A protein surface that mixes acidic and basic side chains with small hydrophobic patches poses an awkward problem for a binder. Every polar group covered on binding gives up its water and needs a partner in return, and a charge that suits one spot may be repelled a few residues away. The target here, a bacterial anticodon-binding domain-containing protein, offered such a surface across its helices, strands and loops.

Target sequence: MHRVIYGAIERFLGIYLENTAGVLPLWLSPVQAIILPISDKHGKYAHGICDKLNYAGIRVEIDDRSESVGRKIRDAELQKIPYMLIVGNKEIEAEKVAVRKYGEGDLGQLELEKIINNIREEK

The binder was a nanobody of 117 residues, with this starting sequence: QVQLVESGGGLVQAGGSLRLSCAASGIIFRATDMAWYRQDPGKQRALVARIEKGGYLDYDDSVKGRFTISRDNAKNTVHLQMNSLKPEDTAVYYCNADNIRRAEDYWGQGTQVTVSS

Predicted structure:
């Protein structure tokens, strides 16, 4: 009984990943969100966002390399990270983040609390 | 095939001006954010100026008020007007095209700007 249950989970996950082309559900994703500062000067804001997400129990990373934001997005999509939070001058001024969701694209500029709620409600 | 071709670099005395141009082909220019980066010897590239597809402008603090980025969507070009040049502006300047929606980025070959005392 116990062994059969674990085997069924492995087979189910295999079928799930085959049907989704390797995309994990959000609650299983090792990195749920990644913060993508447009340039070095946005780093302080990006780290503040990271701290708030960590406090809310969200698995988050920052890509603060000296790369274009387009390259940071490409790398995050290759890793199939569910949420990409882009931050530049406009986001700092508005106290928001520009949100891109894997598979859905640009969702616009949103308040951080809305993203936290979306991630918590999404299974 | 995507190409970004920079021009307008060169040697100039401090206080002078240069105008950099970048001609883009093989991209959907109107849908693309354009930027100029610079690379000092032995350092990583750093953003100088950025103009989004919607016209939003962003400048590094060290060039604000001296440099002006502009774009011509009809000619698929981006320009950097560099006024009141200083020796510390000496660097290789790179044109960057960044299509965030398609997650694509492209770079030109770079053009040398040298500002003498």

Residues are numbered sequentially along each chain, without an antibody numbering scheme. The structures, and every verdict on whether binding rose, fell or held steady, came from computation rather than measurement. Each step altered the working design, meaning the best one found up to that point.

The first step was p.Glu52Lys + p.Asp105Gln. Glu52, in the binder's CDR2, formed a salt bridge with target Lys90. Asp105, in CDR3, hydrogen-bonded to target Ser68, rested against Arg71 and lay near the like charge of Glu67. The variant was a far poorer predicted binder and was discarded. It could not be placed reliably on the target. A lysine facing Lys90 would have turned attraction into repulsion, although the effects of the two changes could not be separated.

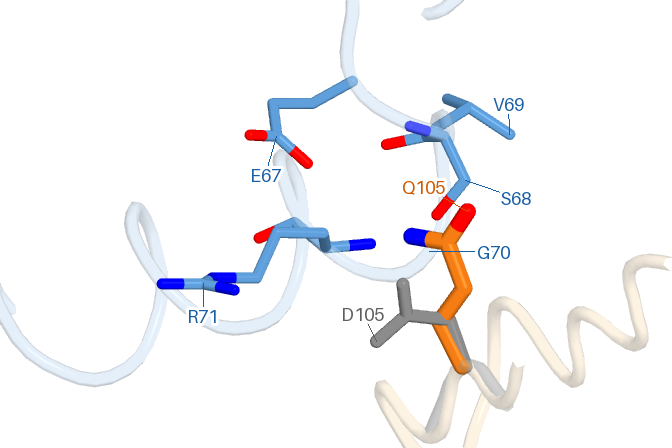
The p.Asp105Gln change near target Glu67, Ser68 and Arg71, with the variant laid onto the earlier pose (old side chain gray, new one orange, target residues blue). Throughout, dashed lines are the polar contacts of just the one model drawn; the description keeps to bonds found in a majority of the models.

The change p.Tyr56His replaced a CDR2 ring that lay against Asn89 and Lys90, in a target helix. It was predicted to impair binding, and tyrosine stayed. Histidine kept the contact with Asn89 but not with Lys90, while the backbone of binder Arg45 gained a hydrogen bond to target Ser66. The smaller ring probably covered this patch less fully.

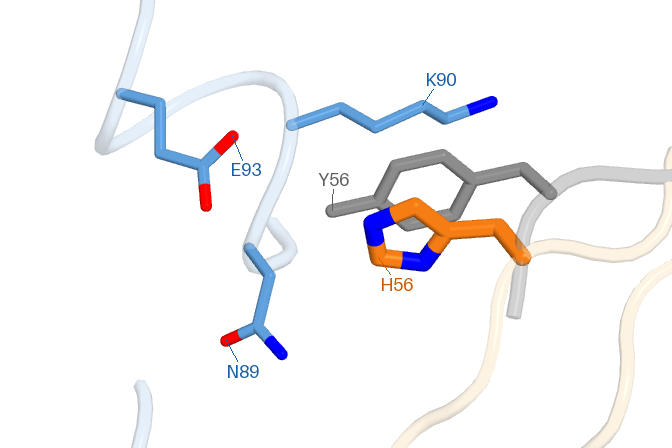
The p.Tyr56His change beside target Asn89, Lys90 and Glu93.

Next came p.Asp98Asn in CDR3, where the aspartate accepted a hydrogen bond from the backbone of target Gly70. Predicted binding fell steeply, and the change was rejected. Asparagine only grazed Val69 and Gly70, and contacts shifted elsewhere: binder Gln44 lost its bond to target Ser66, and binder Ala103 left target Ile73. Val69 and Gly70 begin a helix, where exposed backbone NH groups favor a negative partner. A neutral amide of similar size was apparently no substitute.

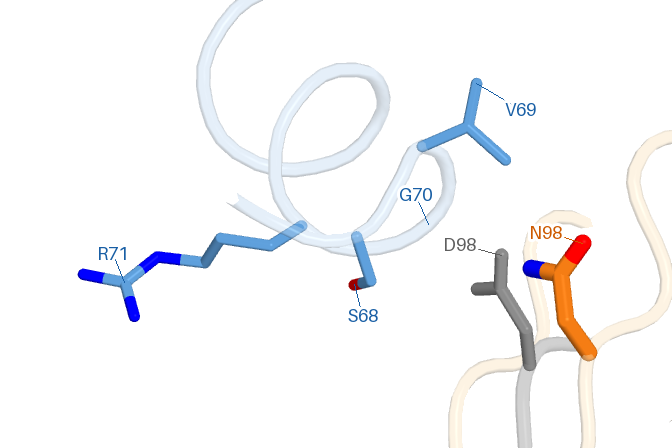
The p.Asp98Asn change with target Ser68, Val69, Gly70 and Arg71.

The pair p.Tyr56His + p.Glu104Gln altered the ring lying on target Asn89 and Lys90, along with a CDR3 glutamate that just brushed target Arg74. This was a poorer predicted binder than the working design and was set aside. Histidine now touched Lys90 but not Asn89, and Gln104 found no lasting partner. Since histidine had already been unfavorable alone, the result said little about position 104.

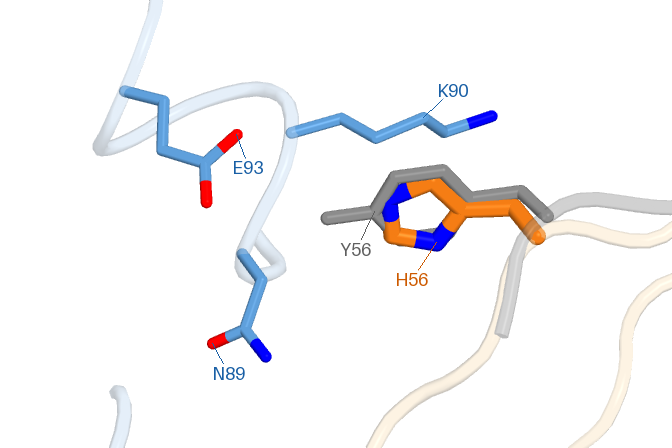
The p.Tyr56His change from this pair, with target Asn89, Lys90 and Glu93.

With p.Asp105Glu, the acid that bonded to target Ser68 and sat near Arg71 and Glu67 grew by one methylene group. The change was predicted to impair binding severely and was dropped. Glutamate still reached Ser68 but lay against Gly70 instead of Arg71. Binder Tyr37 met target Ser68, while the Gln44 bond to target Ser66 and the Ala103 contact with target Ile73 disappeared. The longer side chain seemed to have nudged the surrounding interface out of place.

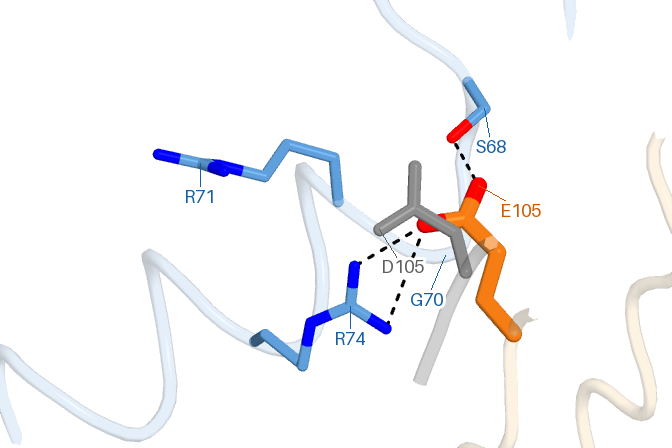
The p.Asp105Glu change among target Ser68, Gly70, Arg71 and Arg74.

The change p.Glu52Ser put a short, neutral side chain in place of the salt-bridge partner of target Lys90. The result was a much poorer predicted binder, so glutamate remained. No dependable binding position emerged. Serine introduced no repulsion, which suggested that losing the acid was damaging in itself.

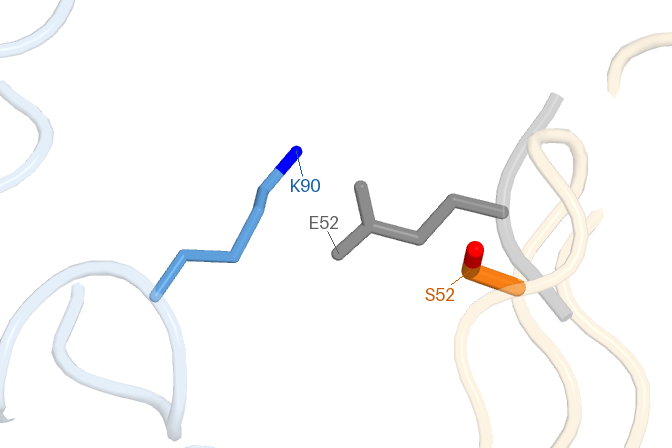
The p.Glu52Ser change opposite target Lys90.

In p.Arg101Glu, a charge was reversed at a CDR3 residue whose backbone hydrogen-bonded to Arg100, in a target strand. This was predicted to improve binding, and the variant became the working design. The backbone bond persisted and no new salt bridge appeared, so direct contacts did not explain the gain. An acid may simply have been more comfortable than a base near the target's arginine.

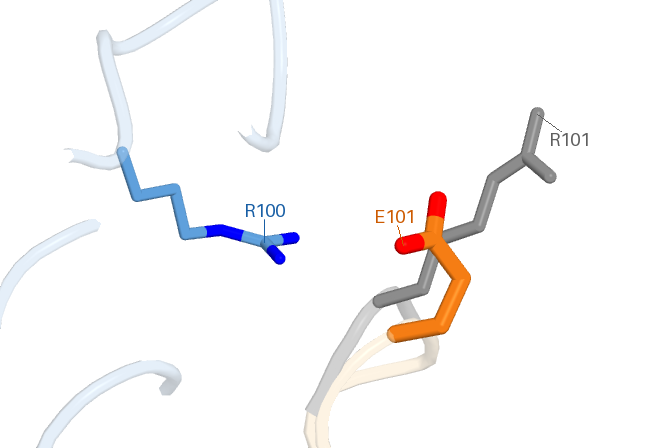
The p.Arg101Glu change next to target Arg100.

The following step was p.Tyr56Asn + p.Ala103Leu. Tyr56 covered target Asn89 and Lys90, while Ala103, in CDR3, nestled against target Ile73 and Arg74 and bonded to Arg74 through its backbone. The combination was a far poorer predicted binder and was not kept. Asn56 scarcely reached Lys90. Leu103 retained the backbone bond but lost the close packing, and binder residues 100 and 101 lost their backbone bonds to target Arg100. Leucine may have displaced the loop, but the missing ring could also have contributed.

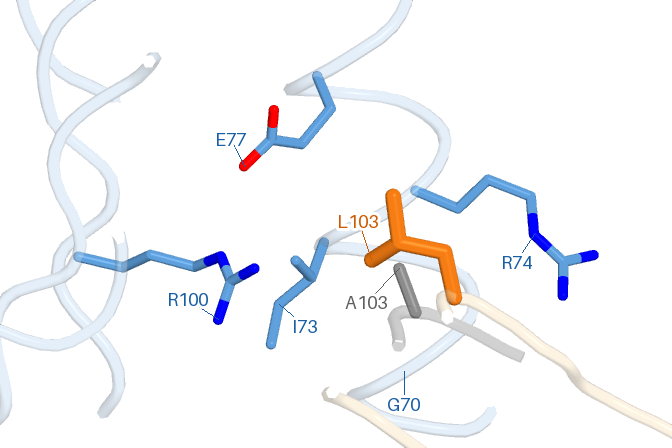
The p.Ala103Leu change with target Gly70, Ile73, Arg74, Glu77 and Arg100.

The pair p.Glu104Tyr + p.Asp105Gly removed neighboring acids from CDR3. Glu104 had only skimmed target Arg74. Asp105 retained its contacts with target Ser68 and Arg71 and, in the working design, formed a salt bridge with Arg74, but it still lay close to Glu67. The variant was a better predicted binder, and both changes were carried forward.

Neither new residue made much contact: Tyr104 brushed target Gly70 and Arg71, and Gly105 brushed Ser68 and Arg71. The gains appeared in the binder's framework. Gln44 traded its earlier bond to target Ser66 for one to that residue's backbone, Arg45 also bonded to that backbone, and the backbone of Leu47 bonded to target Asp40. Less bulk and less negative charge near Glu67 may have let the nanobody settle against these loops, although neither change could be credited alone.

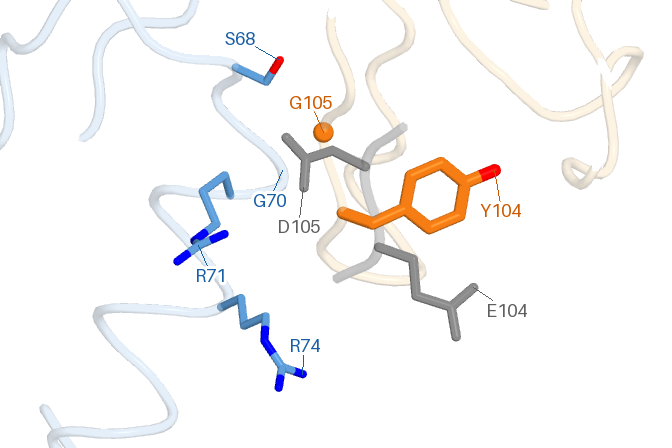
The p.Glu104Tyr + p.Asp105Gly changes with target Ser68, Gly70, Arg71 and Arg74.

The change p.Tyr59Phe removed the hydroxyl from a CDR2 residue whose backbone hydrogen-bonded to target Lys41. Predicted binding was essentially unchanged, and the working design kept its tyrosine. Phenylalanine made the same bond, as was reasonable for a contact that did not involve the side chain.

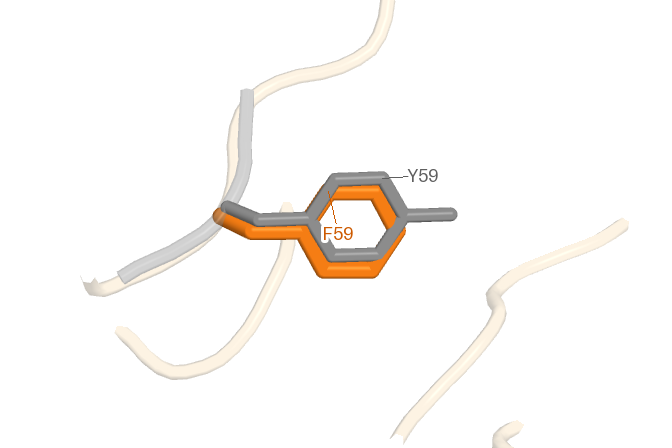
The p.Tyr59Phe change, with no target residue close enough to be drawn.

With p.Tyr56Trp, a larger ring replaced the tyrosine, which by now hydrogen-bonded to target Asn89 besides resting on Asn89 and Lys90. Tryptophan gave a poorer predicted binder and was passed over. It preserved the packing but not the hydrogen bond. Taken with the histidine result, this suggested that the patch preferred tyrosine's particular combination of reach and a terminal hydroxyl.

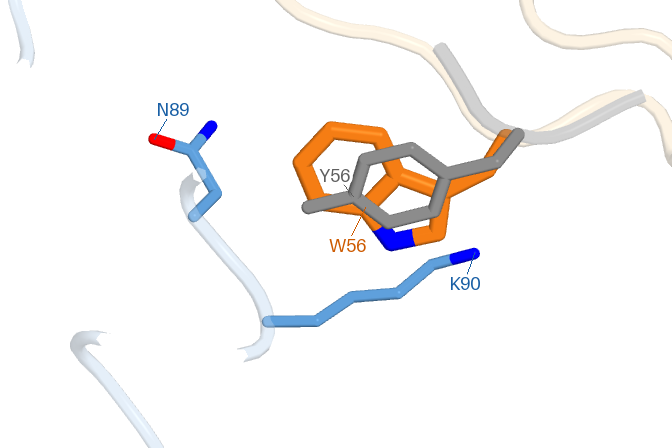
The p.Tyr56Trp change against target Asn89 and Lys90.

The step p.Tyr56Thr + p.Ile100Tyr involved the same tyrosine and a CDR3 isoleucine, which sat against target Val69 and Ile73 and bonded through its backbone to target Arg100. Together the changes were predicted to impair binding, and neither was retained. Thr56 had no persistent contact, and binder Glu52 lost its salt bridge to target Lys90. Tyr100 lay on target Ile73 and Ile86, giving up Val69 and the backbone bond. Either site could have been responsible, but the broken salt bridge hinted that the ring at 56 helped hold Lys90 in place.

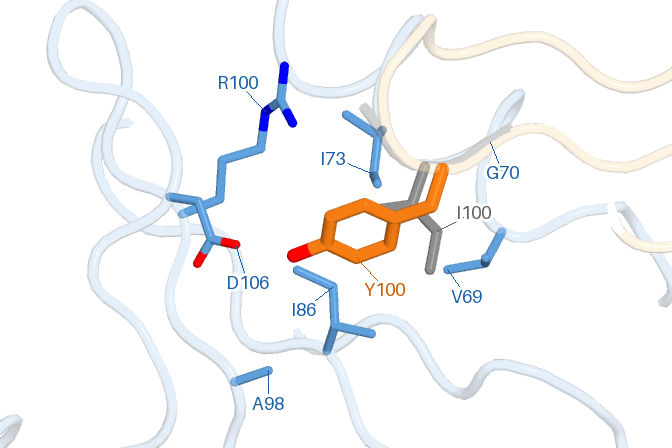
The p.Ile100Tyr change with target Val69, Gly70, Ile73, Ile86 and Arg100.

The change p.Asn96His affected a CDR3 amide that hydrogen-bonded to target Ser68. It produced a much poorer predicted binder and was abandoned. The variant had no trustworthy placement on the target, so its contacts could not be read. A rigid, bulkier ring may have been unable to reproduce the amide's bond in the space available.

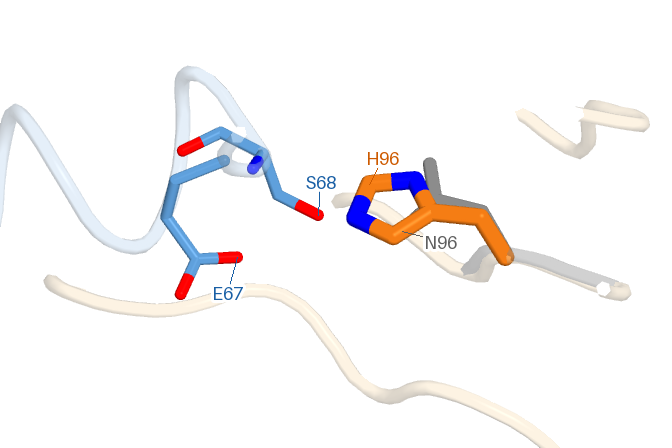
The p.Asn96His change near target Glu67 and Ser68, with the variant laid onto the earlier pose.

In p.Tyr56Thr + p.Ala103Gly, the binder gave up both the ring on target Asn89 and Lys90 and the methyl group against target Ile73 and Arg74. Predicted binding declined, and the working design stood. Thr56 again lacked a stable contact, and the salt bridge from Glu52 to target Lys90 was again lost. Gly103 only skimmed the target helix, and binder Ile100 lost its backbone bond to target Arg100. Alanine may have suited this spot better than either glycine or leucine, although both had been tested only alongside a change at 56.

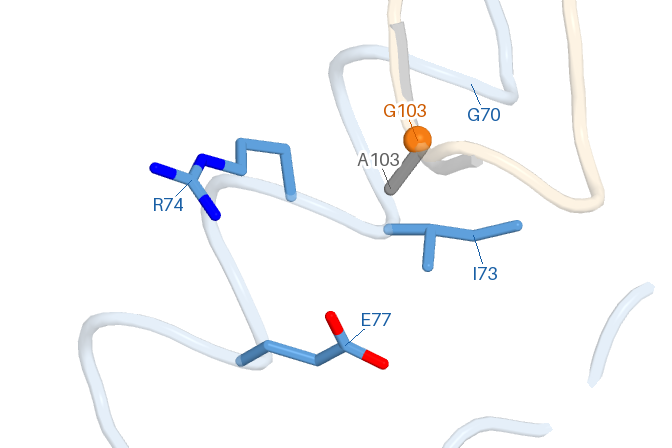
The p.Ala103Gly change with target Gly70, Ile73, Arg74 and Glu77.

The pair p.Tyr59Phe + p.Asp98Leu came next. The backbone of Tyr59 bonded to target Lys41, while Asp98 rested on target Ser68 and bonded to the backbone of Val69 and Gly70. The pair was predicted to impair binding greatly and was rejected. No convincing complex was obtained. Because p.Tyr59Phe had been neutral alone, leucine was the likely cause: its hydrocarbon side chain could not accept hydrogen bonds from the start of the helix.

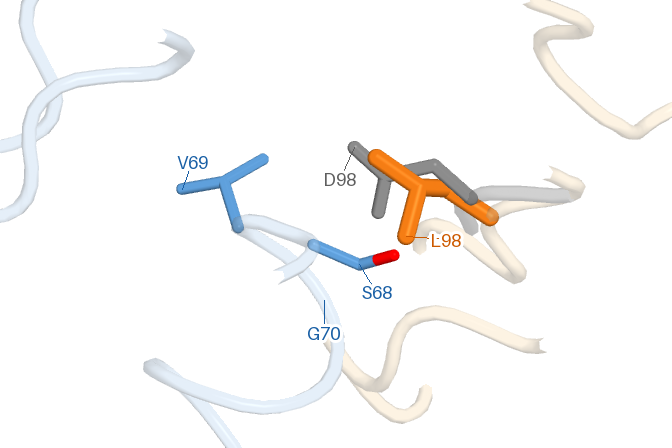
The p.Asp98Leu change near target Ser68, Val69 and Gly70, with the variant laid onto the earlier pose.

The step p.Asp98Glu + p.Gly105Tyr lengthened the acid bonded to target Val69 and Gly70 and added a ring where glycine had lightly touched target Ser68 and Arg71. This variant was a poorer predicted binder and was not adopted. The nanobody sat differently on the target. Glu98 formed salt bridges with target Arg74 and Arg100 but approached the like charge of Glu77, while Tyr105 lay on the target's Gly103, Glu104 and Gly105, bonding to the backbone of the first. These new contacts apparently did not make up for the original arrangement, though which change caused the shift was unclear.

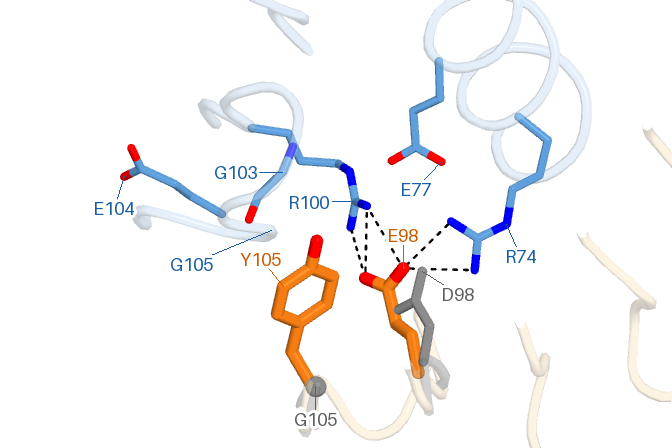
The p.Asp98Glu + p.Gly105Tyr changes with target Arg74, Glu77, Arg100, Gly103, Glu104 and Gly105, with the old binder laid onto the new pose.

The best design overall carried p.Arg101Glu + p.Glu104Tyr + p.Asp105Gly. It was a far better predicted binder than the starting nanobody, and its interface was modelled with confidence.

Final sequence: QVQLVESGGGLVQAGGSLRLSCAASGIIFRATDMAWYRQDPGKQRALVARIEKGGYLDYDDSVKGRFTISRDNAKNTVHLQMNSLKPEDTAVYYCNADNIERAYGYWGQGTQVTVSS

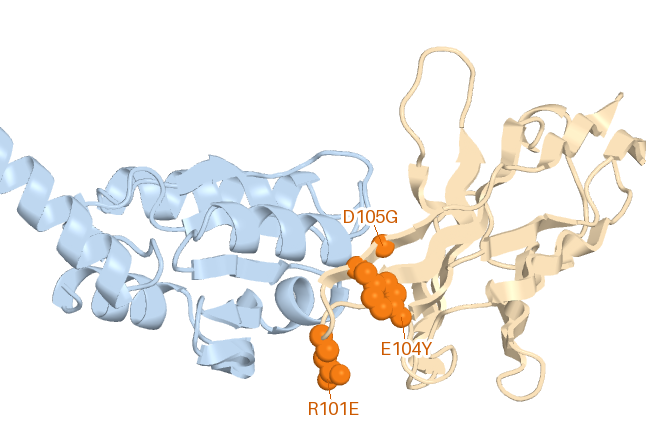
The whole final complex, with the target pale blue, the binder pale orange and the side chains that differ from the start as orange spheres.

For this target, the predictions favored a precise fit at the start of the helix following Ser68. In CDR3, that meant a short acid, Asp98, facing the backbone of target Val69 and Gly70, and a small amide, Asn96, bonding to target Ser68. The binder's hydrophobic Ile100 and compact Ala103 covered target Ile73, although the evidence for these side chains came only from paired changes. In CDR2, the predictions favored an acid at 52 for target Lys90 and tyrosine at 56 for Asn89 and Lys90. Binder Asp58, paired with target Lys41, and the framework residues Gln44, Arg45, Leu47 and Trp107 extended the interface onto the target's loops, but were never varied.

The predictions also preferred glutamate to arginine at binder position 101, and tyrosine at 104 together with glycine at 105, while position 59 tolerated phenylalanine. They argued against removing the acid at 52, neutralizing Asp98, enlarging Asn96 to histidine, lengthening the acid at 105, or exchanging Tyr56 for a smaller or larger ring.